# Antibody Fv design against ZapA

The target was cell division protein ZapA from Nitrososphaerota.

Target sequence: MITKQITVNGNTYKVILTDQVISYVNSLKRLYENTSYEDPETFEQVSSEIAATVGEIATAIDPPADEGDLDGIIQEIIRSVDSRAAEMEQQLSKSRSSR

Starting Fv, with VH and VL each numbered sequentially: VH: QVQLVQSGAEVKKPGASVKVSCKASGYTFTSPAMNWVRQATGQGLEWMGWMESIQGITGYAQKFQGRVTMTRNTSISTAYMELSSLRSEDTAVYYCARDLVGPDTYDYIGMAVWGQGTTVTVSS VL: QSVLTQPPSVSAAPGQKVTISCSGSSSISRGFYVYWYQQLPGTAPKLLIYSNNKRPSGIPDRFSGSKSGTSATLGITGLQTGDEADYYCGTWGSSGKIYFVFGGGTKLTVL

Every structure and binding effect described here was predicted by computation, not measured.

## VH isoleucine 54 to leucine, arginine 98 to lysine and tyrosine 106 to tryptophan

This variant ranked far worse than the starting design, which remained the parent sequence. In the parent, VH Ile54 lay against target Tyr32 and made a backbone hydrogen bond to target Gln75, while VH Arg98 formed a salt bridge with target Asp71. VH Tyr106 covered target Ala51 and Ala52, its backbone bonding to target Ser48.

The variant could not be placed reliably on the target. Each change preserved chemical class but altered shape, which may matter in a close fit, although none could be blamed individually.

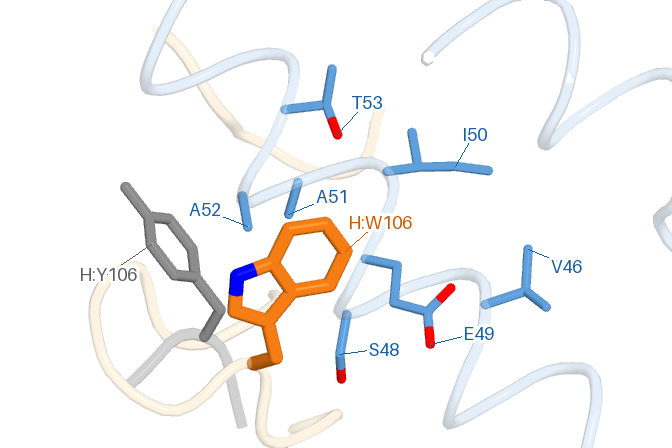
VH tyrosine 106 to tryptophan is overlaid on the parent pose near target Ser48, Ala51 and Ala52, with the old side chain gray, the new one orange and target residues blue. These views use one predicted model apiece and draw its polar contacts as dashes; only those that persist from model to model count as bonds in the text.

## VH tyrosine 27 to tryptophan and threonine 30 to serine; VL serine 94 to tryptophan

The calculation disfavored this combination. Previously, VH Tyr27 had grazed target Glu67, VH Thr30 had rested on target Ala51, and VL Ser94 had hydrogen-bonded to the backbone of target Glu38. The new contacts were uncertain, but losing the threonine methyl group or the VL serine hydroxyl could have contributed.

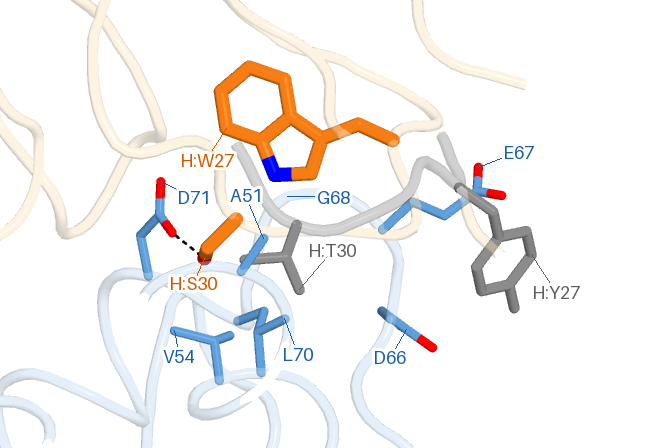
VH threonine 30 to serine and tyrosine 27 to tryptophan appear with target Ala51, Val54, Glu67 and Asp71.

## VH tyrosine 27 to phenylalanine and tyrosine 108 to arginine; VL tyrosine 35 to lysine

This variant was predicted to bind worse. Whereas VH Tyr27 was peripheral, VH Tyr108 had nestled against target Phe43, Glu44 and Ser47, and VL Tyr35 had hydrogen-bonded to target Glu44. Positive charges might seem suited to that glutamate, yet no dependable pose emerged, suggesting that charge could not replace the fit of the rings.

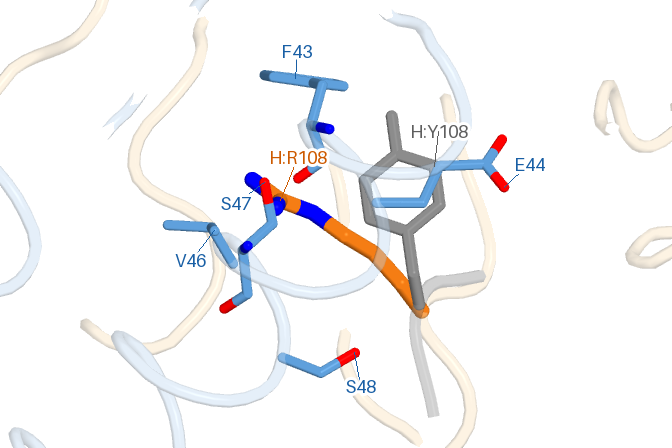
VH tyrosine 108 to arginine is laid onto the parent pose beside target Phe43, Glu44 and Ser47.

## VH proline 32 to phenylalanine

Phenylalanine came out far behind in the prediction. VH Pro32, in CDR-H1, had sat against target Ser47, and its replacement left the binding geometry unresolved. A large aromatic ring probably did not fit so near the target helix, and the loop also lost proline's backbone constraint.

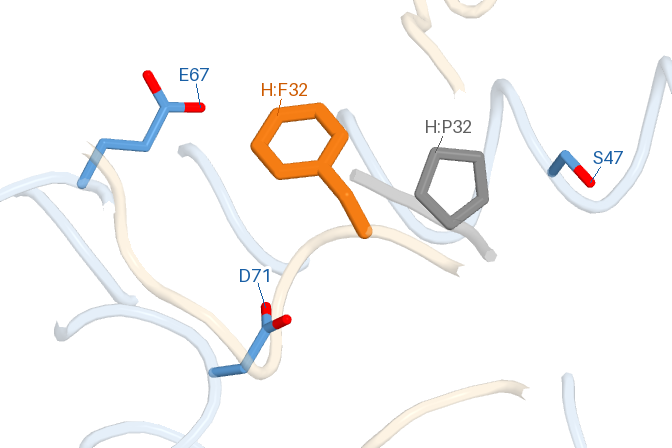
VH proline 32 to phenylalanine is superimposed on the parent pose with target Ser47, Glu67 and Asp71.

## VH glycine 26 to serine and phenylalanine 29 to glycine; VL lysine 97 to glutamine

These changes ranked about level with the parent sequence and were not kept. VH Gly26 had shared a backbone hydrogen bond with target Gly68, whereas serine only brushed target Glu67. VH residue 29 lost its faint contact with that glutamate, and VL residue 97 still skimmed target Tyr37 but no longer target Glu38. These contacts apparently mattered little, unless opposing effects cancelled.

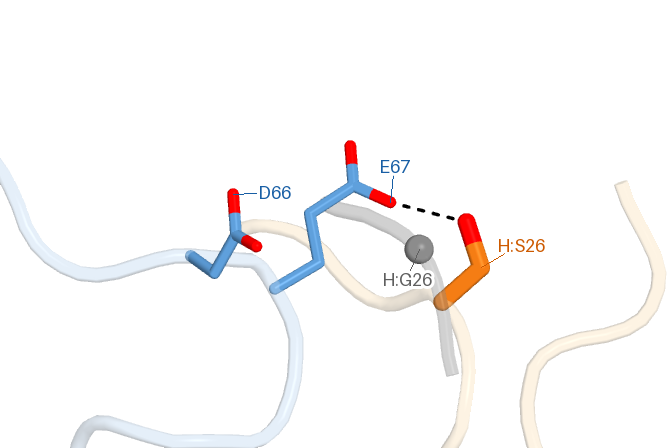
VH glycine 26 to serine is shown beside target Asp66 and Glu67.

## VH serine 53 to isoleucine

The calculation strongly disfavored isoleucine. VH Ser53, in CDR-H2, had made only glancing contact with target Asp71, yet the variant had no trustworthy pose. A branched hydrocarbon may have crowded the loop and disturbed the neighbors that engaged target Tyr32.

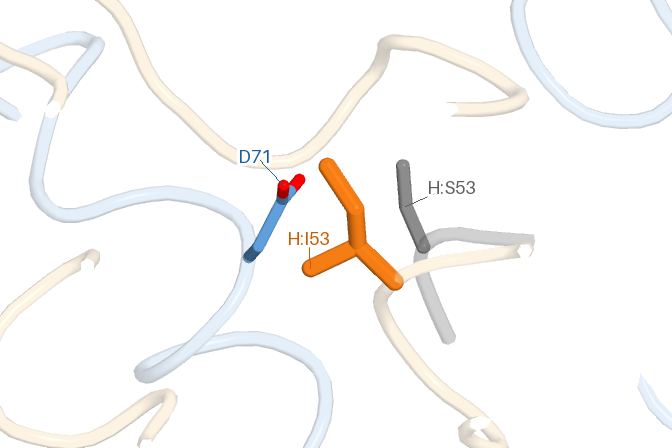
VH serine 53 to isoleucine is overlaid on the parent pose near target Asp71.

## VH aspartate 99 to glutamine

This change ranked worse. VH Asp99, in CDR-H3, had scarcely reached target Phe43, and the contacts of the longer, neutral glutamine could not be established. Direct interactions with the target did not explain the result.

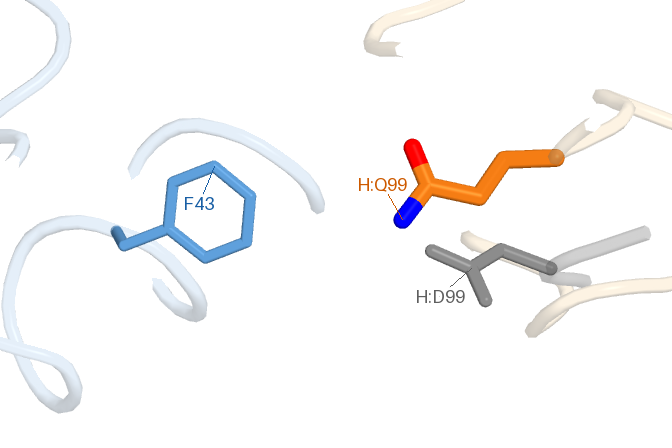
VH aspartate 99 to glutamine is drawn with target Phe43.

## VL tyrosine 33 to valine

The valine variant was predicted to bind far better and became the parent sequence. VL Tyr33, in CDR-L1, had pressed against target Glu44, which valine hardly reached. The Fv shifted, bringing VH Pro32 against target Phe43 and letting VH Glu52 pack against and hydrogen-bond to target Tyr37. Hydrogen bonds from VH Lys23 to target Asn9 and from VH Ile54 to target Gln75 disappeared, as did VH Gln55 packing against target Tyr32.

The smaller side chain plausibly gave the Fv room to settle differently. A residue in direct contact is therefore not necessarily helping.

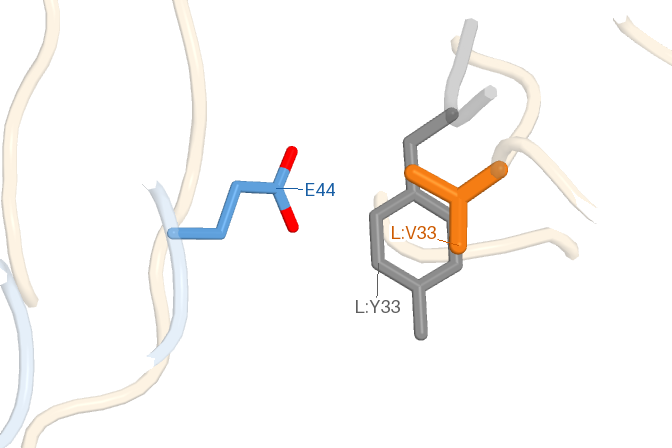
VL tyrosine 33 to valine appears next to target Glu44.

## VH proline 32 to leucine, glutamine 55 to methionine and leucine 100 to glycine

Against the new parent sequence, this variant ranked far worse. VH Pro32 had contacted target Phe43 and Ser47, VH Gln55 had lightly touched target Tyr32 and Tyr37, and VH Leu100 had lacked a steady partner. No reliable arrangement was found afterward. The result echoed the earlier proline replacement, although a flexible glycine in CDR-H3 could also have contributed.

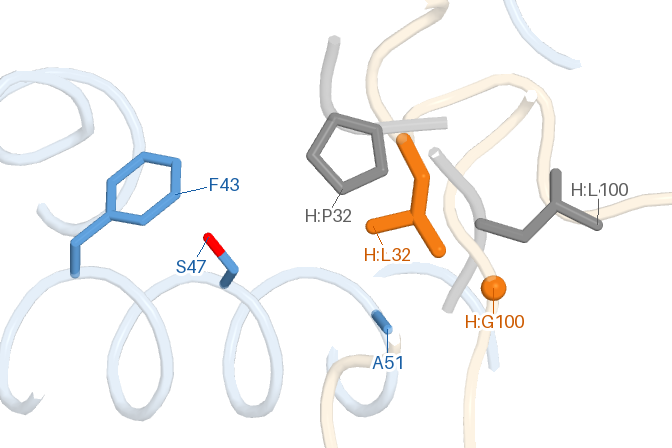
VH proline 32 to leucine and leucine 100 to glycine are shown with target Phe43, Ser47 and Ala51.

## VL valine 33 to arginine

Arginine came out behind in the prediction, so valine stayed. It formed a salt bridge with target Glu44, which valine had merely grazed, but packing was lost between VH Pro32 and target Phe43 and between VH Tyr108 and target Ser47. With both tyrosine and arginine trailing valine, compactness seemed more useful here than complementary charge.

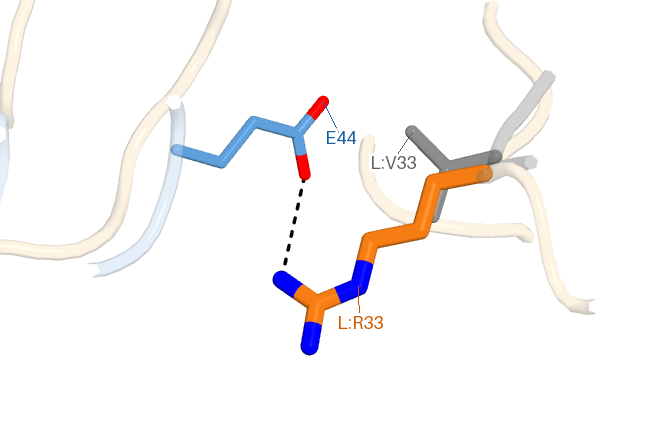
VL valine 33 to arginine is pictured beside target Glu44.

## VH serine 53 to proline

This variant was predicted to bind far worse. VH Ser53 had no persistent target contact in the parent, and proline left the pose uncertain. Since isoleucine had also fared poorly, the small, polar serine may have supported the shape of CDR-H2.

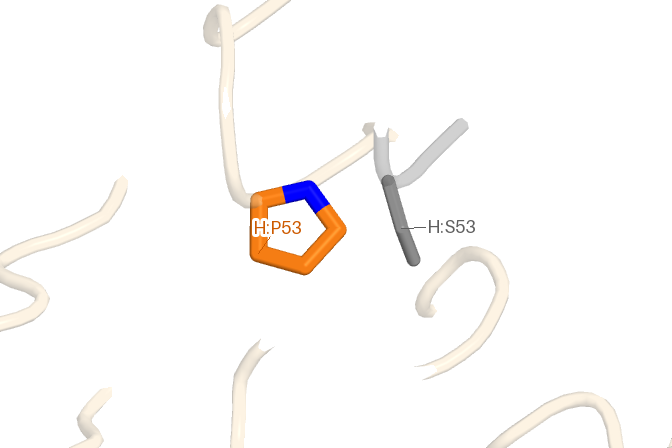
VH serine 53 to proline is laid onto the parent pose, with no target residue near enough to draw.

## VL tyrosine 35 to threonine

Threonine was heavily disfavored by the calculation. VL Tyr35 had hydrogen-bonded to target Glu44, whereas threonine made no lasting contact, probably because its hydroxyl could not reach as far. The Fv also moved: VH Glu52 switched from target Tyr37 to target Tyr32, and VH Pro32 left target Phe43.

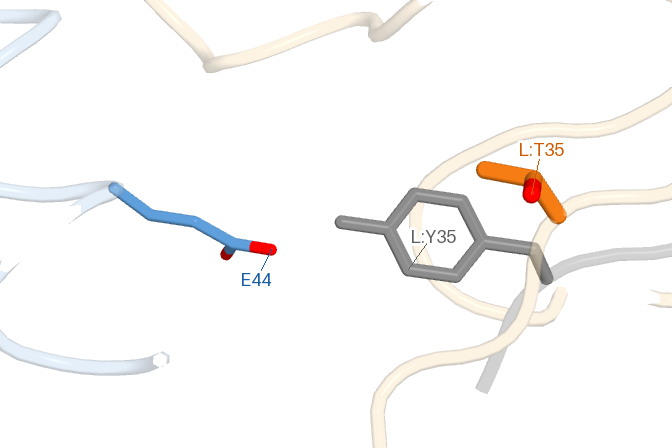
VL tyrosine 35 to threonine is displayed with target Glu44.

## VH glycine 26 to leucine, tyrosine 106 to phenylalanine and tyrosine 108 to asparagine

Together these changes ranked far worse. VH Gly26 had no stable contact in this parent, but the two CDR-H3 tyrosines had lined the target helix between Phe43 and Ala52. The variant's placement was unclear. Phenylalanine retained a ring while asparagine did not, making VH position 108 a plausible but unproven cause.

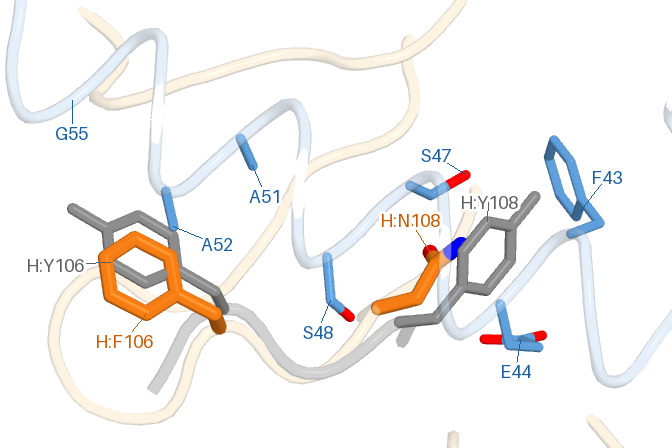
VH tyrosine 106 to phenylalanine and tyrosine 108 to asparagine appear along target Phe43, Glu44, Ser47, Ser48, Ala51 and Ala52.

## VH glutamine 55 to phenylalanine

The phenylalanine variant was predicted to bind worse. Glutamine had only skimmed target Tyr32 and Tyr37, while the ring packed against target Lys29, Tyr32 and Ile78. The pose shifted, gaining hydrogen bonds to target Asn9 but separating VH Glu52 from target Tyr37 and VH Pro32 from target Phe43. The added local packing apparently did not repay the rearrangement.

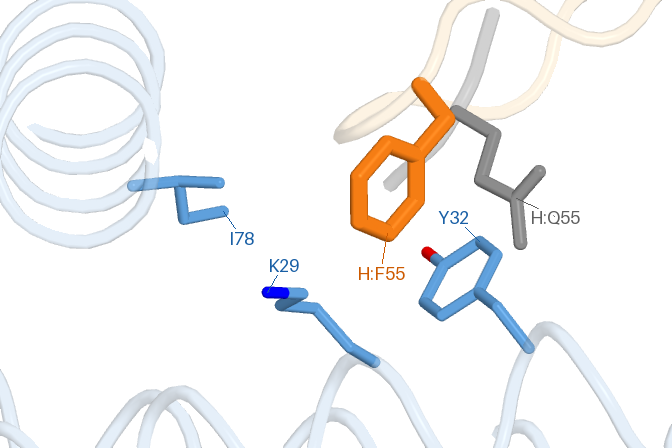
VH glutamine 55 to phenylalanine is shown near target Lys29, Tyr32 and Ile78, with the parent laid onto the new pose.

## VH isoleucine 57 to valine, valine 101 to tyrosine and tyrosine 106 to lysine

This combination came out far behind in the prediction. VH Ile57 had leaned on target Tyr37, VH Val101 on target Ser47 and Ala51, and VH Tyr106 on target Ala51 and Ala52. In the shifted pose, none of the replacements held a steady contact. The small helix residues may have suited neither extra bulk nor a charged lysine, though the changes were not separated.

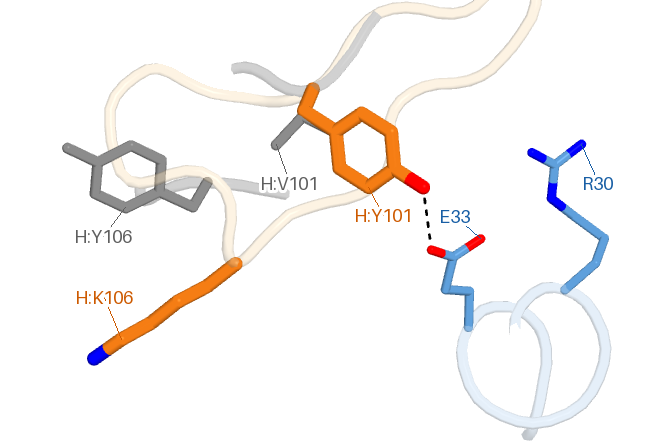
VH tyrosine 106 to lysine and valine 101 to tyrosine are drawn with target Arg30 and Glu33, with the parent superimposed on the new pose.

## VH serine 31 to glycine and glutamate 52 to methionine; VL phenylalanine 32 to tyrosine

The calculation favored this variant, and all three changes were kept. VH Glu52 had hydrogen-bonded to target Tyr37 and packed against it and target Phe43. Methionine gave up that bond but contacted target Tyr32 as well, and its flexible, nonpolar chain plausibly suited this aromatic cluster. VH residue 31 still had no steady contact, and VL residue 32 stayed against target Pro40.

As the pose adjusted, VH Pro32 traded target Phe43 for target Ile50, so its phenylalanine contact was evidently dispensable. No single change could be credited with the gain.

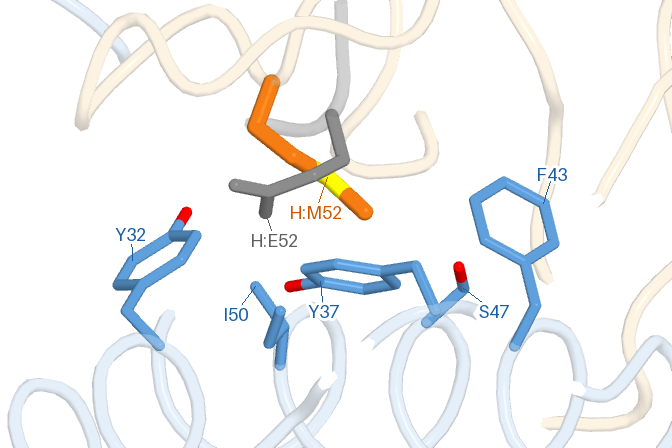
VH glutamate 52 to methionine appears among target Tyr32, Tyr37 and Phe43, with the parent overlaid on the new pose.

## The final design and what the predictions favored

The best design carried VL tyrosine 33 to valine and phenylalanine 32 to tyrosine, plus VH serine 31 to glycine and glutamate 52 to methionine. It ranked far better than the start, with a confidently modelled interface.

Final sequence: VH: QVQLVQSGAEVKKPGASVKVSCKASGYTFTGPAMNWVRQATGQGLEWMGWMMSIQGITGYAQKFQGRVTMTRNTSISTAYMELSSLRSEDTAVYYCARDLVGPDTYDYIGMAVWGQGTTVTVSS VL: QSVLTQPPSVSAAPGQKVTISCSGSSSISRGYVVYWYQQLPGTAPKLLIYSNNKRPSGIPDRFSGSKSGTSATLGITGLQTGDEADYYCGTWGSSGKIYFVFGGGTKLTVL

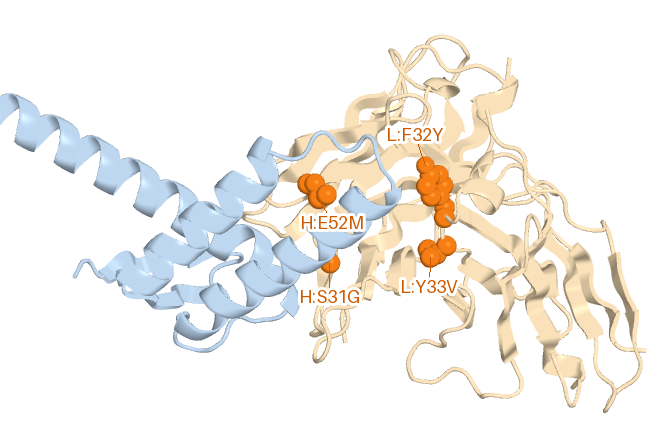
The whole final complex is shown with the target pale blue, the binder pale orange and side chains differing from the start as orange spheres.

The predictions favored nonpolar and aromatic side chains over target Tyr32, Tyr37, Pro40 and Phe43, supplied by VH Trp50, Met52, Ile54 and Ile57 and by VL Tyr32, Trp92 and Ile98. Along the target helix from Phe43 to Ala52, they favored keeping compact VH Pro32 and Val101 beside the rings of VH Tyr106 and Tyr108.

Among polar contacts, the long reach of VL Tyr35 to target Glu44 had the clearest support. The salt bridge from VH Arg98 to target Asp71 was also present in the final design, but was never tested alone.

The predictions favored a small side chain at VL position 33 and serine at VH position 53. They disfavored bulk at VH position 32, phenylalanine at VH position 55, a shorter side chain at VL position 35, and combinations that replaced the contacting CDR-H3 tyrosines.